How does a small protein hold on to a surface that mixes greasy side chains with acidic ones? A tryptophan or a leucine is easy to bury, but a carboxylate gives up its water reluctantly, and a covered backbone needs hydrogen-bond partners. One site on the archaeal large ribosomal subunit protein uL23 presents all of these together, and the binder facing it is a 116-residue nanobody.

Target sequence: MEVDRAWEVIENPHMTEQAMDMIDQENKLVLMVDLEADKNQVQDAIETLFDVTVEKVNTNITSSAKKKAFVRLSPSDDAMDLATELGMM

Starting nanobody: EVQLVESGGGLVQPGRSLTLSCAASGFTVSGKKMGWYRQAPGKQRELVAAILLGFKVYADSVKGRFTISRDNAKNSIYLQMNSLRPEDTALYYCAAAGNSPKPDYWGQGTQVTVSS

This is the structural model for those sequences.
């Protein structure tokens, strides 16, 4: 995926206390993403921008018509390190 | 009312440097996707550099030469442009995303002209 396309998939990190707990406990980042993006596009964008391997993506649509992505990284990558690089920590 | 105001453009010789500034009002730059885009005459607008929190993205053509930064206290972003080339000649726009991952707000642009 091209970098400028990948940049358009990601809206912002979701930084509730529950989402921050998932970083440490589940190796998982919670991100708000483009409503038009599917799970494969979200995975491809994350792997392109951050140079990590994604194990699984789950998505849902919130009551405010936004898409929330739950991105679990492979065990070889640390979601806490990525969160620090993003400035979430 | 959201406003993005660019400054710092000008005419420079190849190999020189410029710093672009974008001051935001009615909008807090902290935690928002913001970036610099450029458009040369007859070409499509293209991403130059962008920032979200601590993460920065650059177009391949400017990587290693340009640096984006953010100053939350001044509610501003900057583009440090080093080793300028004639192909960097363009109108440079500050942009911010508000309601979608794509930019919703645009400045009027500041002209950068690199010519010997």
């Amino acid at each position: 995926m091209e970098v400028d396309r990948a940049w358009e998939v990601i809206e912002n990190p979701h930084m509730t206390e529950q989402a921050m707990d998932m970083i440490d406990q589940e190796n998982k980042l919670v991100l708000m993403v483009d409503l038009e993006a599917d799970k494969n596009q979200v995975q491809d964008a994350i792997e392109t921008l951050f140079d990590v391997t994604v194990e699984k993506v789950n998505t849902n649509i919130t009551s405010s018509a936004k898409k929330k992505a739950f991105v679990r990284l492979s065990p070889s990558d640390d979601a806490m390190d990525l969160a620090t690089e993003l400035g979430m920590m | 009312e959201v406003q993005l105001v660019e400054s710092g453009g000008g005419l420079v010789q190849p190999g020189r440097s410029l710093t672009l500034s974008c001051a935001a009002s009615g909008f807090t730059v902290s935690g928002k996707k913001m970036g610099w885009y450029r458009q040369a005459p007859g070409k499509q607008r293209e991403l130059v550099a962008a920032i979200l929190l601590g993460f920065k993205v650059y177009a391949d053509s400017v990587k290693g030469r340009f640096t984006i930064s953010r100053d939350n206290a001044k509610n501003s972003i900057y583009l440090q442009m080093n080793s300028l080339r004639p192909e960097d000649t363009a109108l440079y726009y500050c942009a911010a995303a508000g309601n979608s991952p794509k930019p919703d707000y645009w400045g009027q642009g500041t002209q950068v002209t690199v010519s010997s």

Every structure and binding outcome here comes from prediction, with nothing measured. Residues are numbered sequentially along each chain, without an antibody scheme.

At the start, the binder's CDR2 residues A50, L52, F55 and V57 gather around the target's helical W7. From CDR1, K33 hydrogen-bonds to the target backbone at W7 and I10, while CDR3 lies against the target's acidic E8, E11 and D34. Each mutant is built on, and compared with, the best design so far, called the working design.

## Mutant 1: I51W

The predicted effect of I51W on binding is strongly negative. In CDR2, I51 only grazes the target's W7, yet the mutant cannot be placed reliably on the target. This position usually points into a nanobody's core, so a bulky indole may disturb the support for the loop.

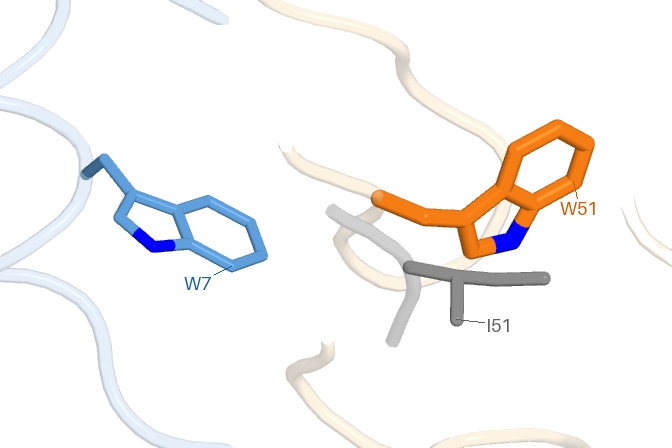
I51W beside target W7, with the old side chain in gray, the new one in orange and the target's residues in blue. These views use one predicted model apiece and draw its polar contacts as dashes; a bond that most other predictions lack is treated as absent in the text.

## Mutant 2: L53P+F55N

The modelled complex with L53P+F55N is likely far looser than with the working design. In CDR2, L53 rests on the target's P13, and F55 sits among its W7, L49, F50 and L86. No dependable pose remains. Asparagine is a poor substitute in an oily pocket and proline restricts the backbone, so either could be responsible.

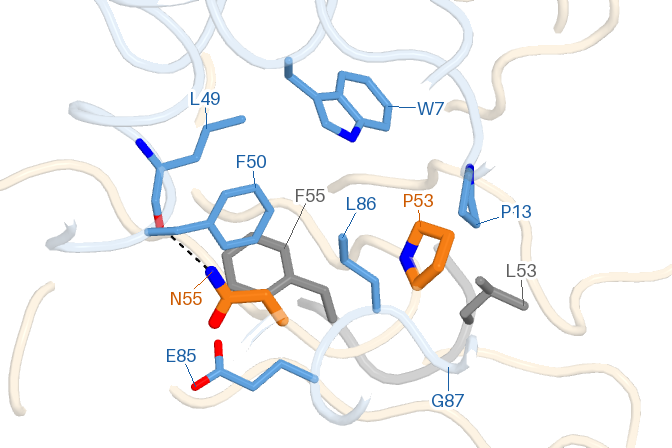
L53P+F55N with target W7, P13, L49, F50 and L86.

## Mutant 3: S100K+P101N

S100K+P101N makes predicted binding much weaker. In CDR3, S100 skims the target's E11, while P101 lies against E8, E11 and D34. Lysine might seem suited to these acids, but the mutant has no convincing bound arrangement. Losing proline's rigidity may outweigh any attraction.

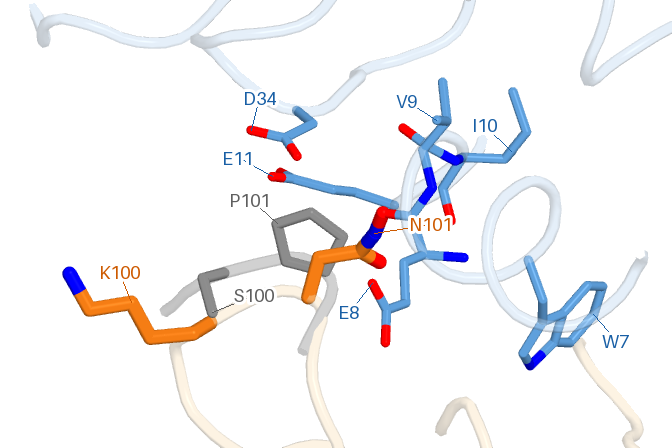
S100K+P101N near target E8, E11 and D34.

## Mutant 4: V57Q+P101S

Once V57Q+P101S is introduced, the computed interaction weakens sharply. Polar side chains replace both the valine on the target's W7 and the proline on its acidic patch, and the binder's placement becomes uncertain. This is another loss involving P101, though again it is not changed alone.

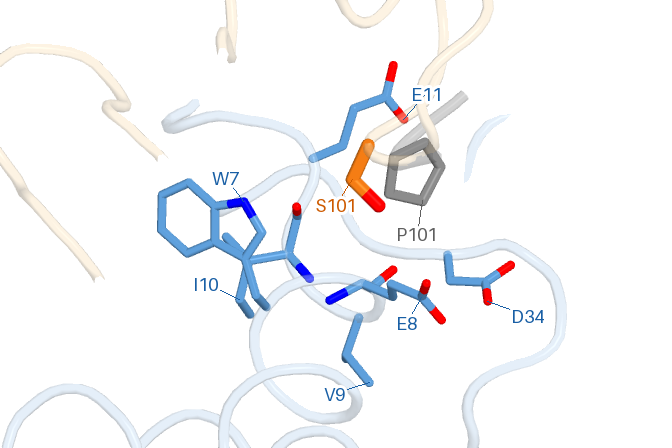
P101S near target E8, E11 and D34, with the mutant laid onto the earlier design's pose.

## Mutant 5: L52Q+L53I

The L52Q+L53I form is predicted to grip the target far less tightly. Both leucines touch the target's P13, and L52 also reaches W7. With no trustworthy pose to inspect, the cause is a guess: glutamine brings an amide to a nonpolar contact, and isoleucine branches closer to the backbone.

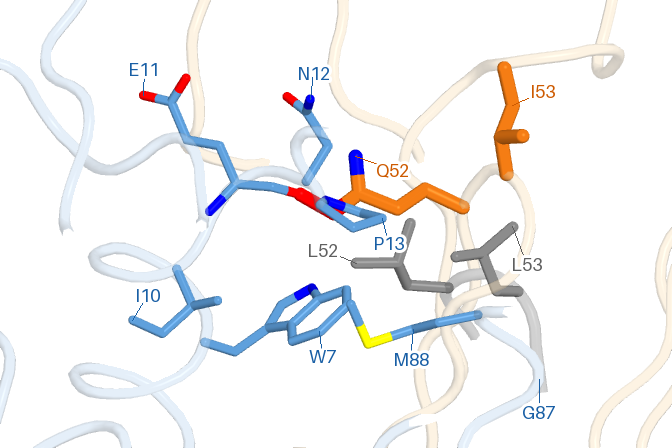
L52Q+L53I around target W7, N12 and P13.

## Mutant 6: I51L+V57Y

I51L+V57Y has a large negative effect on predicted binding. I51 sits at the fringe of the target's W7 and V57 presses directly on it, but neither replacement can be located with confidence. Tyrosine's bulk could be the trouble, as could a subtle reshaping beneath CDR2.

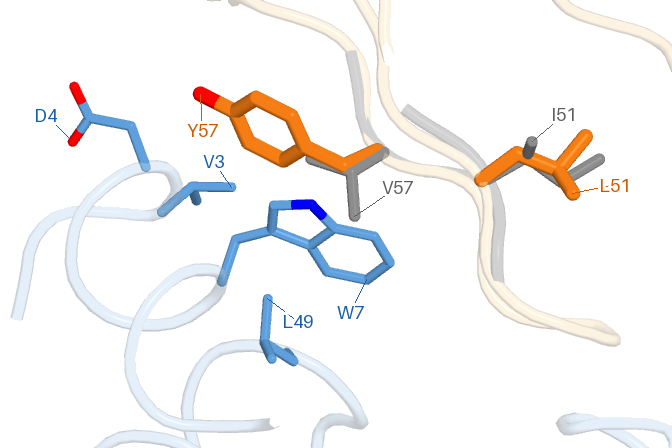
I51L+V57Y near target V3, D4, W7 and L49, with the mutant laid onto the earlier design's pose.

## Mutant 7: G54E

The modelled complex bearing G54E is likely tighter, and this mutant becomes the working design. G54 in CDR2 makes a backbone-to-backbone hydrogen bond with the target's L86. Glutamate keeps that bond and adds packing against L86 and G87. The gain plausibly comes from covering surface that glycine leaves open, and need not involve the charge.

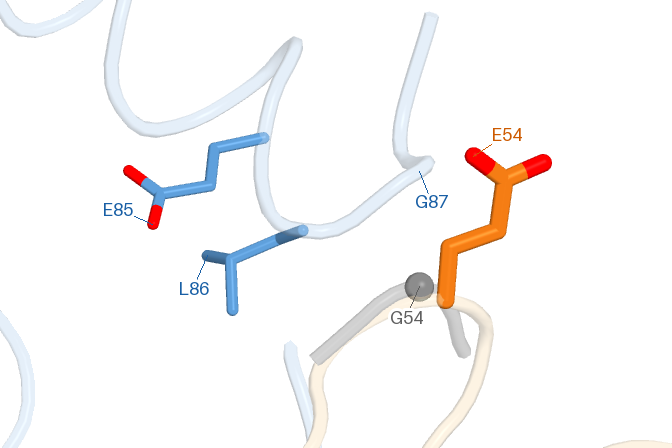
G54E beside target E85, L86 and G87.

## Mutant 8: E54D+S100G

E54D+S100G makes predicted binding stronger, and both mutations are carried forward. The shorter aspartate retains the backbone bond to the target's L86 and the contact with G87, but gives up packing on L86. In CDR3, G100 gains a backbone hydrogen bond to the target's E11, and N99 now bonds to the target's K66 through its side chain instead of its backbone. Glycine's flexibility may let the loop settle, although the two contributions cannot be separated.

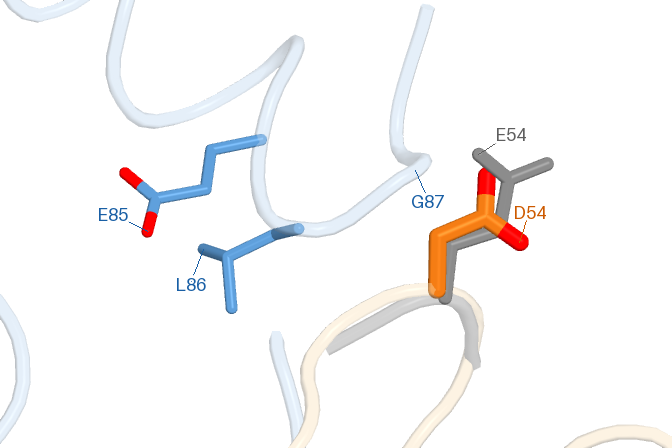
E54D beside target E85, L86 and G87.

## Mutant 9: L53G+D54L

With L53G+D54L in place, the computed interaction weakens greatly. Position 53 loses its hold on the target's P13, and the backbone bond from position 54 slips from L86 to E85. Binder L52 picks up contacts with P13 and L86, but CDR3 loses its hydrogen bonds to K66 and E11. It looks as though CDR2 has shifted, with consequences across the interface.

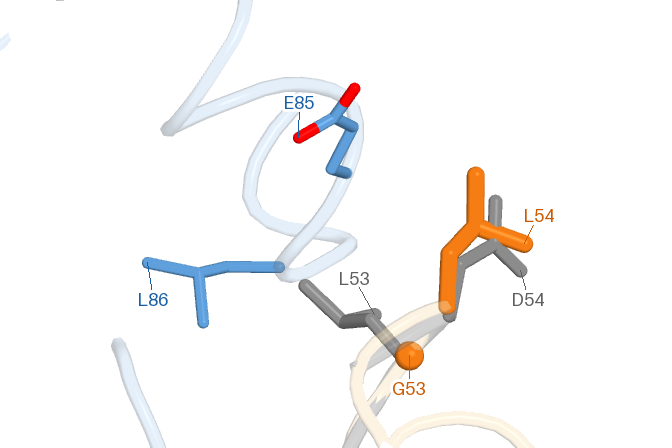
L53G+D54L near target E85 and L86, with the old binder laid onto the new pose.

## Mutant 10: D54Y

The D54Y form is expected to grip the target less tightly. Tyrosine keeps the same backbone bond to the target's L86 and the same contact with G87. The large ring gains no new partner, but the contacts do not explain why it does worse.

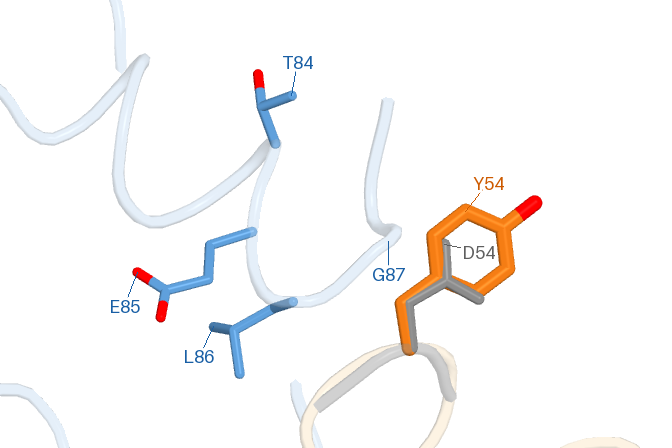
D54Y beside target T84, E85, L86 and G87.

## Mutant 11: F55Y+V57M

The predicted effect of F55Y+V57M is about neutral, so the working design stays. Y55 keeps most of the aromatic packing and exchanges its contact with the target's L49 for a hydrogen bond to that residue's backbone. M57 still touches W7 and extends to V3, while binder K33 loses contact with E11. Keeping a ring at 55 and a nonpolar chain at 57 seems to preserve what matters.

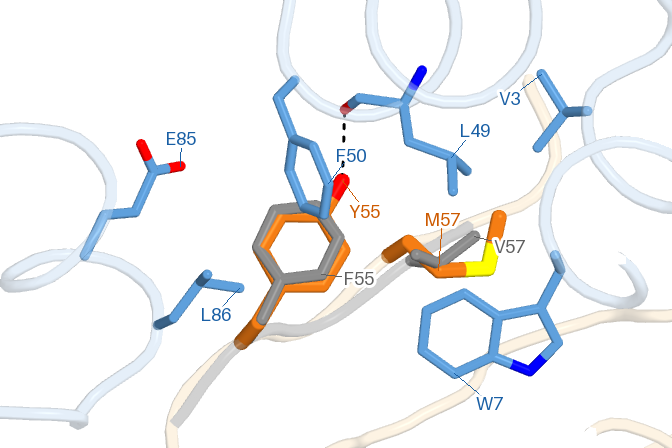
F55Y+V57M among target V3, W7, L49, F50 and L86.

## Mutant 12: I51V+P101N

The modelled complex with I51V+P101N is likely looser. V51 remains marginal to the target's W7. N101 keeps proline's three acidic partners and even adds a hydrogen bond to the backbone of E8, but its neighbours N99 and G100 lose their bonds to the target. One new bond may not repay a disturbed loop, and the smaller residue at 51 could also contribute.

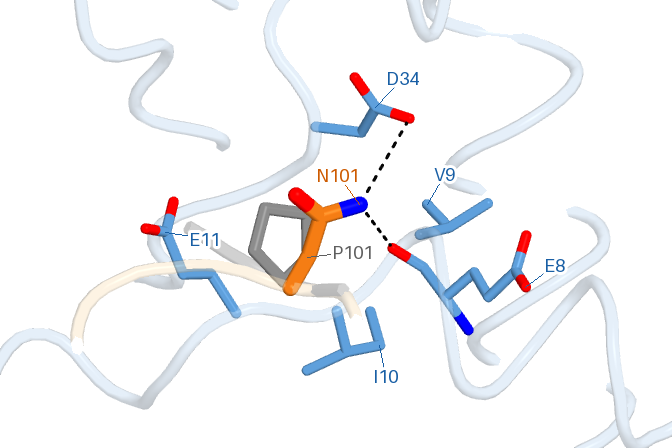
P101N against target E8, E11 and D34.

## Mutant 13: K33N+L53Q

K33N+L53Q makes computed binding far weaker. K33 lies along the target's W7 and E11 and donates hydrogen bonds to the backbone of W7 and I10, while L53 covers P13. No reliable pose emerges. Asparagine is probably too short to do lysine's job, and glutamine is a more polar partner for a proline ring.

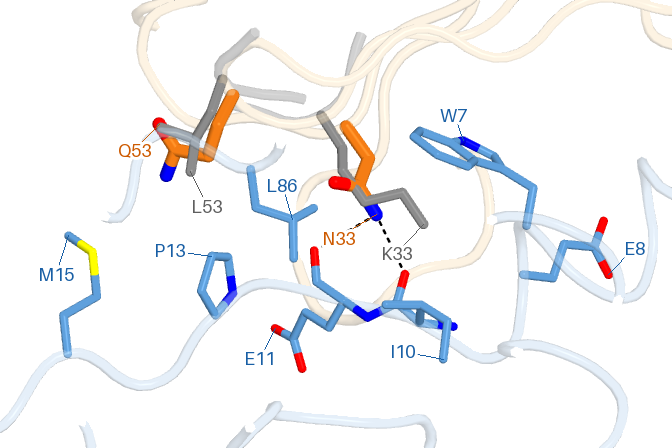
K33N+L53Q with target W7, I10, E11 and P13.

## Mutant 14: I51K+P101Y

Once I51K+P101Y is introduced, the predicted interaction weakens markedly. Y101 stays on the acidic patch and hydrogen-bonds to the target's D34, but binder K102 loses its salt bridge to that same residue, and N99 lets go of K66. K51 still only brushes W7, so any cost there may come from putting a charge in a normally buried position.

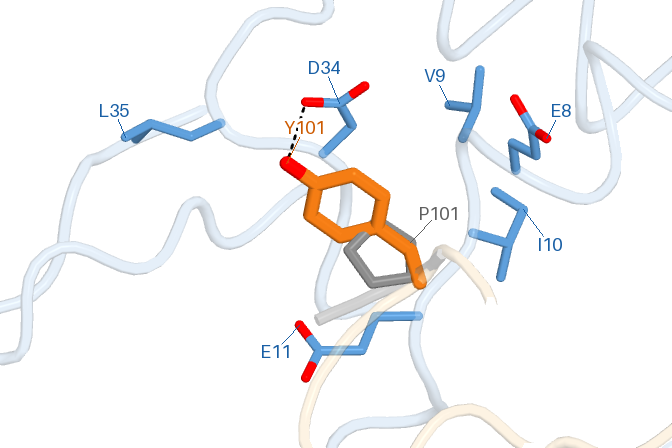
P101Y against target E8, E11 and D34.

## Mutant 15: A50L+Y58F

The A50L+Y58F form is predicted to hold the target much less tightly. In CDR2, A50 sits directly against the target's W7, whereas Y58 hardly reaches V3. The mutant has no well-defined placement. Leucine may crowd the space that the tryptophan needs, though the lost hydroxyl at 58 cannot be ruled out.

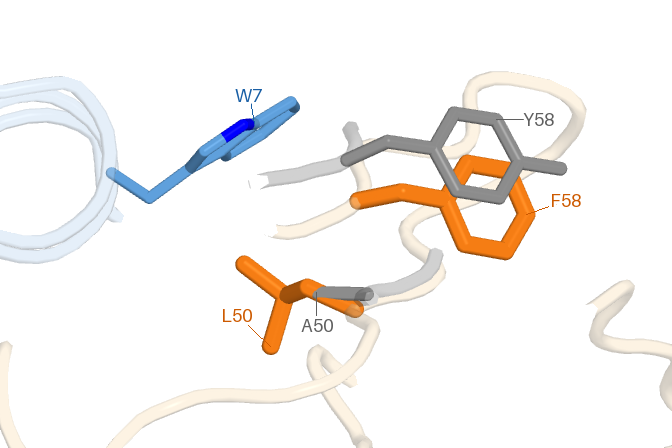
A50L+Y58F with target W7.

## Mutant 16: V57F

V57F has a roughly neutral effect on predicted binding and is not kept. The ring leaves the target's W7 for V3 and L49, while binder F55 loses its own contact with L49. This looks like an even trade. It also shows that position 57 can take an aromatic residue, which casts some suspicion on I51L in mutant 6.

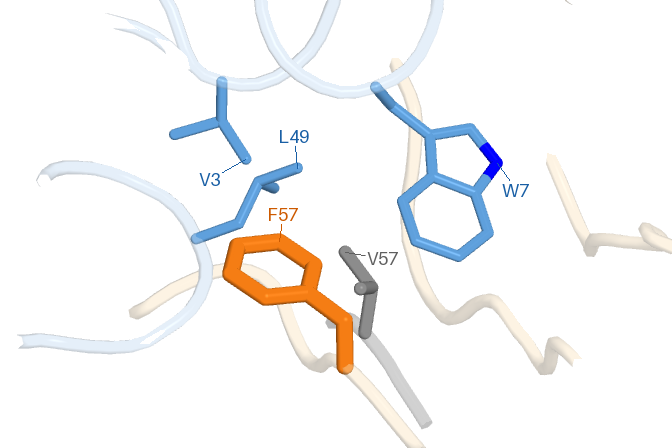
V57F among target V3, W7 and L49.

## Mutant 17: L52F+Y58F

The modelled complex bearing L52F+Y58F is likely far looser. F52 keeps the target's W7 and adds N12 and P13, F58 remains peripheral to V3, and binder N99 loses its bond to K66. These contacts hardly account for so large a drop. Both mutants containing Y58F fare badly, but both also enlarge a residue next to W7.

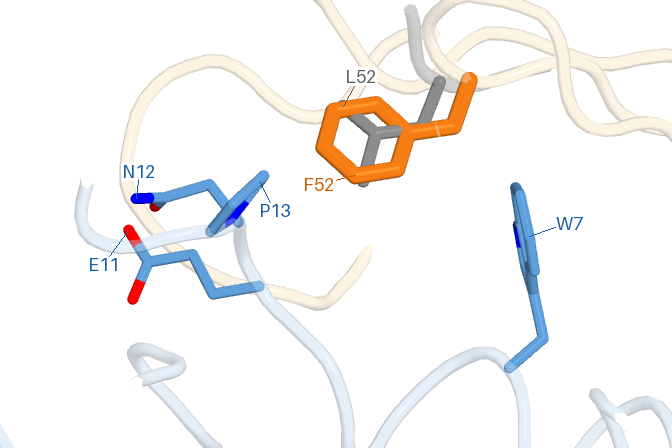
L52F beside target W7, E11, N12 and P13.

## Mutant 18: D54L+G98L

D54L+G98L makes predicted binding stronger, giving a new working design. L54 preserves the backbone bond to the target's L86 and the contact with G87. In CDR3, position 98 has no consistent target contact before or after, and N99 and G100 lose their hydrogen bonds, so the contacts leave the gain unexplained. Since leucine is acceptable at 54 here, L53G becomes the likelier culprit in mutant 9.

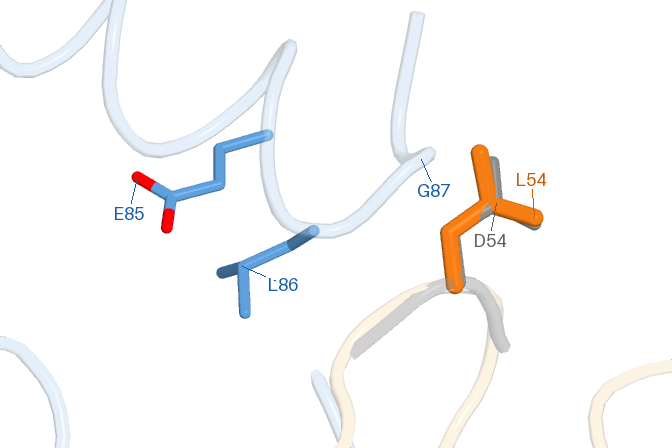
D54L beside target E85, L86 and G87.

## What this target wants

Mutant 18 is the best design overall. It differs from the start by G54L+G98L+S100G and is predicted to bind far better, with a confidently modelled interface.

Final nanobody: EVQLVESGGGLVQPGRSLTLSCAASGFTVSGKKMGWYRQAPGKQRELVAAILLLFKVYADSVKGRFTISRDNAKNSIYLQMNSLRPEDTALYYCAAALNGPKPDYWGQGTQVTVSS

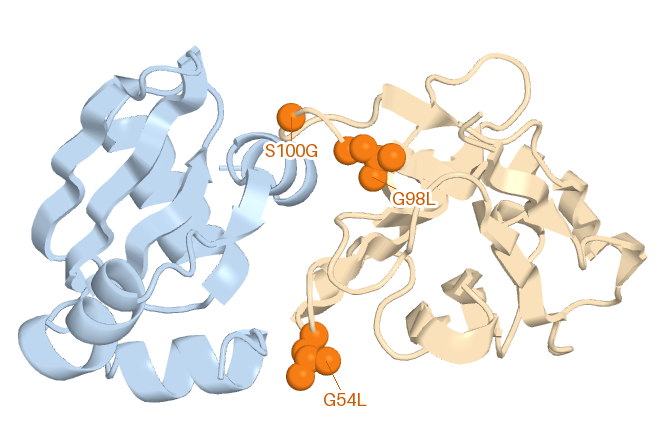
The whole final complex, with the target in pale blue, the binder in pale orange and the side chains that differ from the start as orange spheres.

The predictions favor a close-fitting nonpolar cradle for the target's W7: a small A50, a leucine at 52, an aromatic ring at 55 that also reaches F50 and L86, and a hydrophobic residue at 57, where size is fairly flexible. Alongside it, they favor the long K33 for bonding to the target backbone, L53 for covering P13, and P101 against the acidic patch. Most of these preferences rest on paired mutations, so they are tentative individually.

Binder position 54 keeps its backbone bond to L86 in every improved design. Glutamate, aspartate and leucine all appear there in favored mutants, while tyrosine does worse than aspartate. L98 and G100 belong to the favored CDR3, though neither is tested alone.

The changes to avoid are replacing I51, enlarging 50 or 52, shrinking L53, making the cradle polar and giving up P101. Y58 is also safest left alone. Extra hydrogen bonds are no guarantee of better predicted binding here, and preserving the fit around W7 appears to be the sounder guide.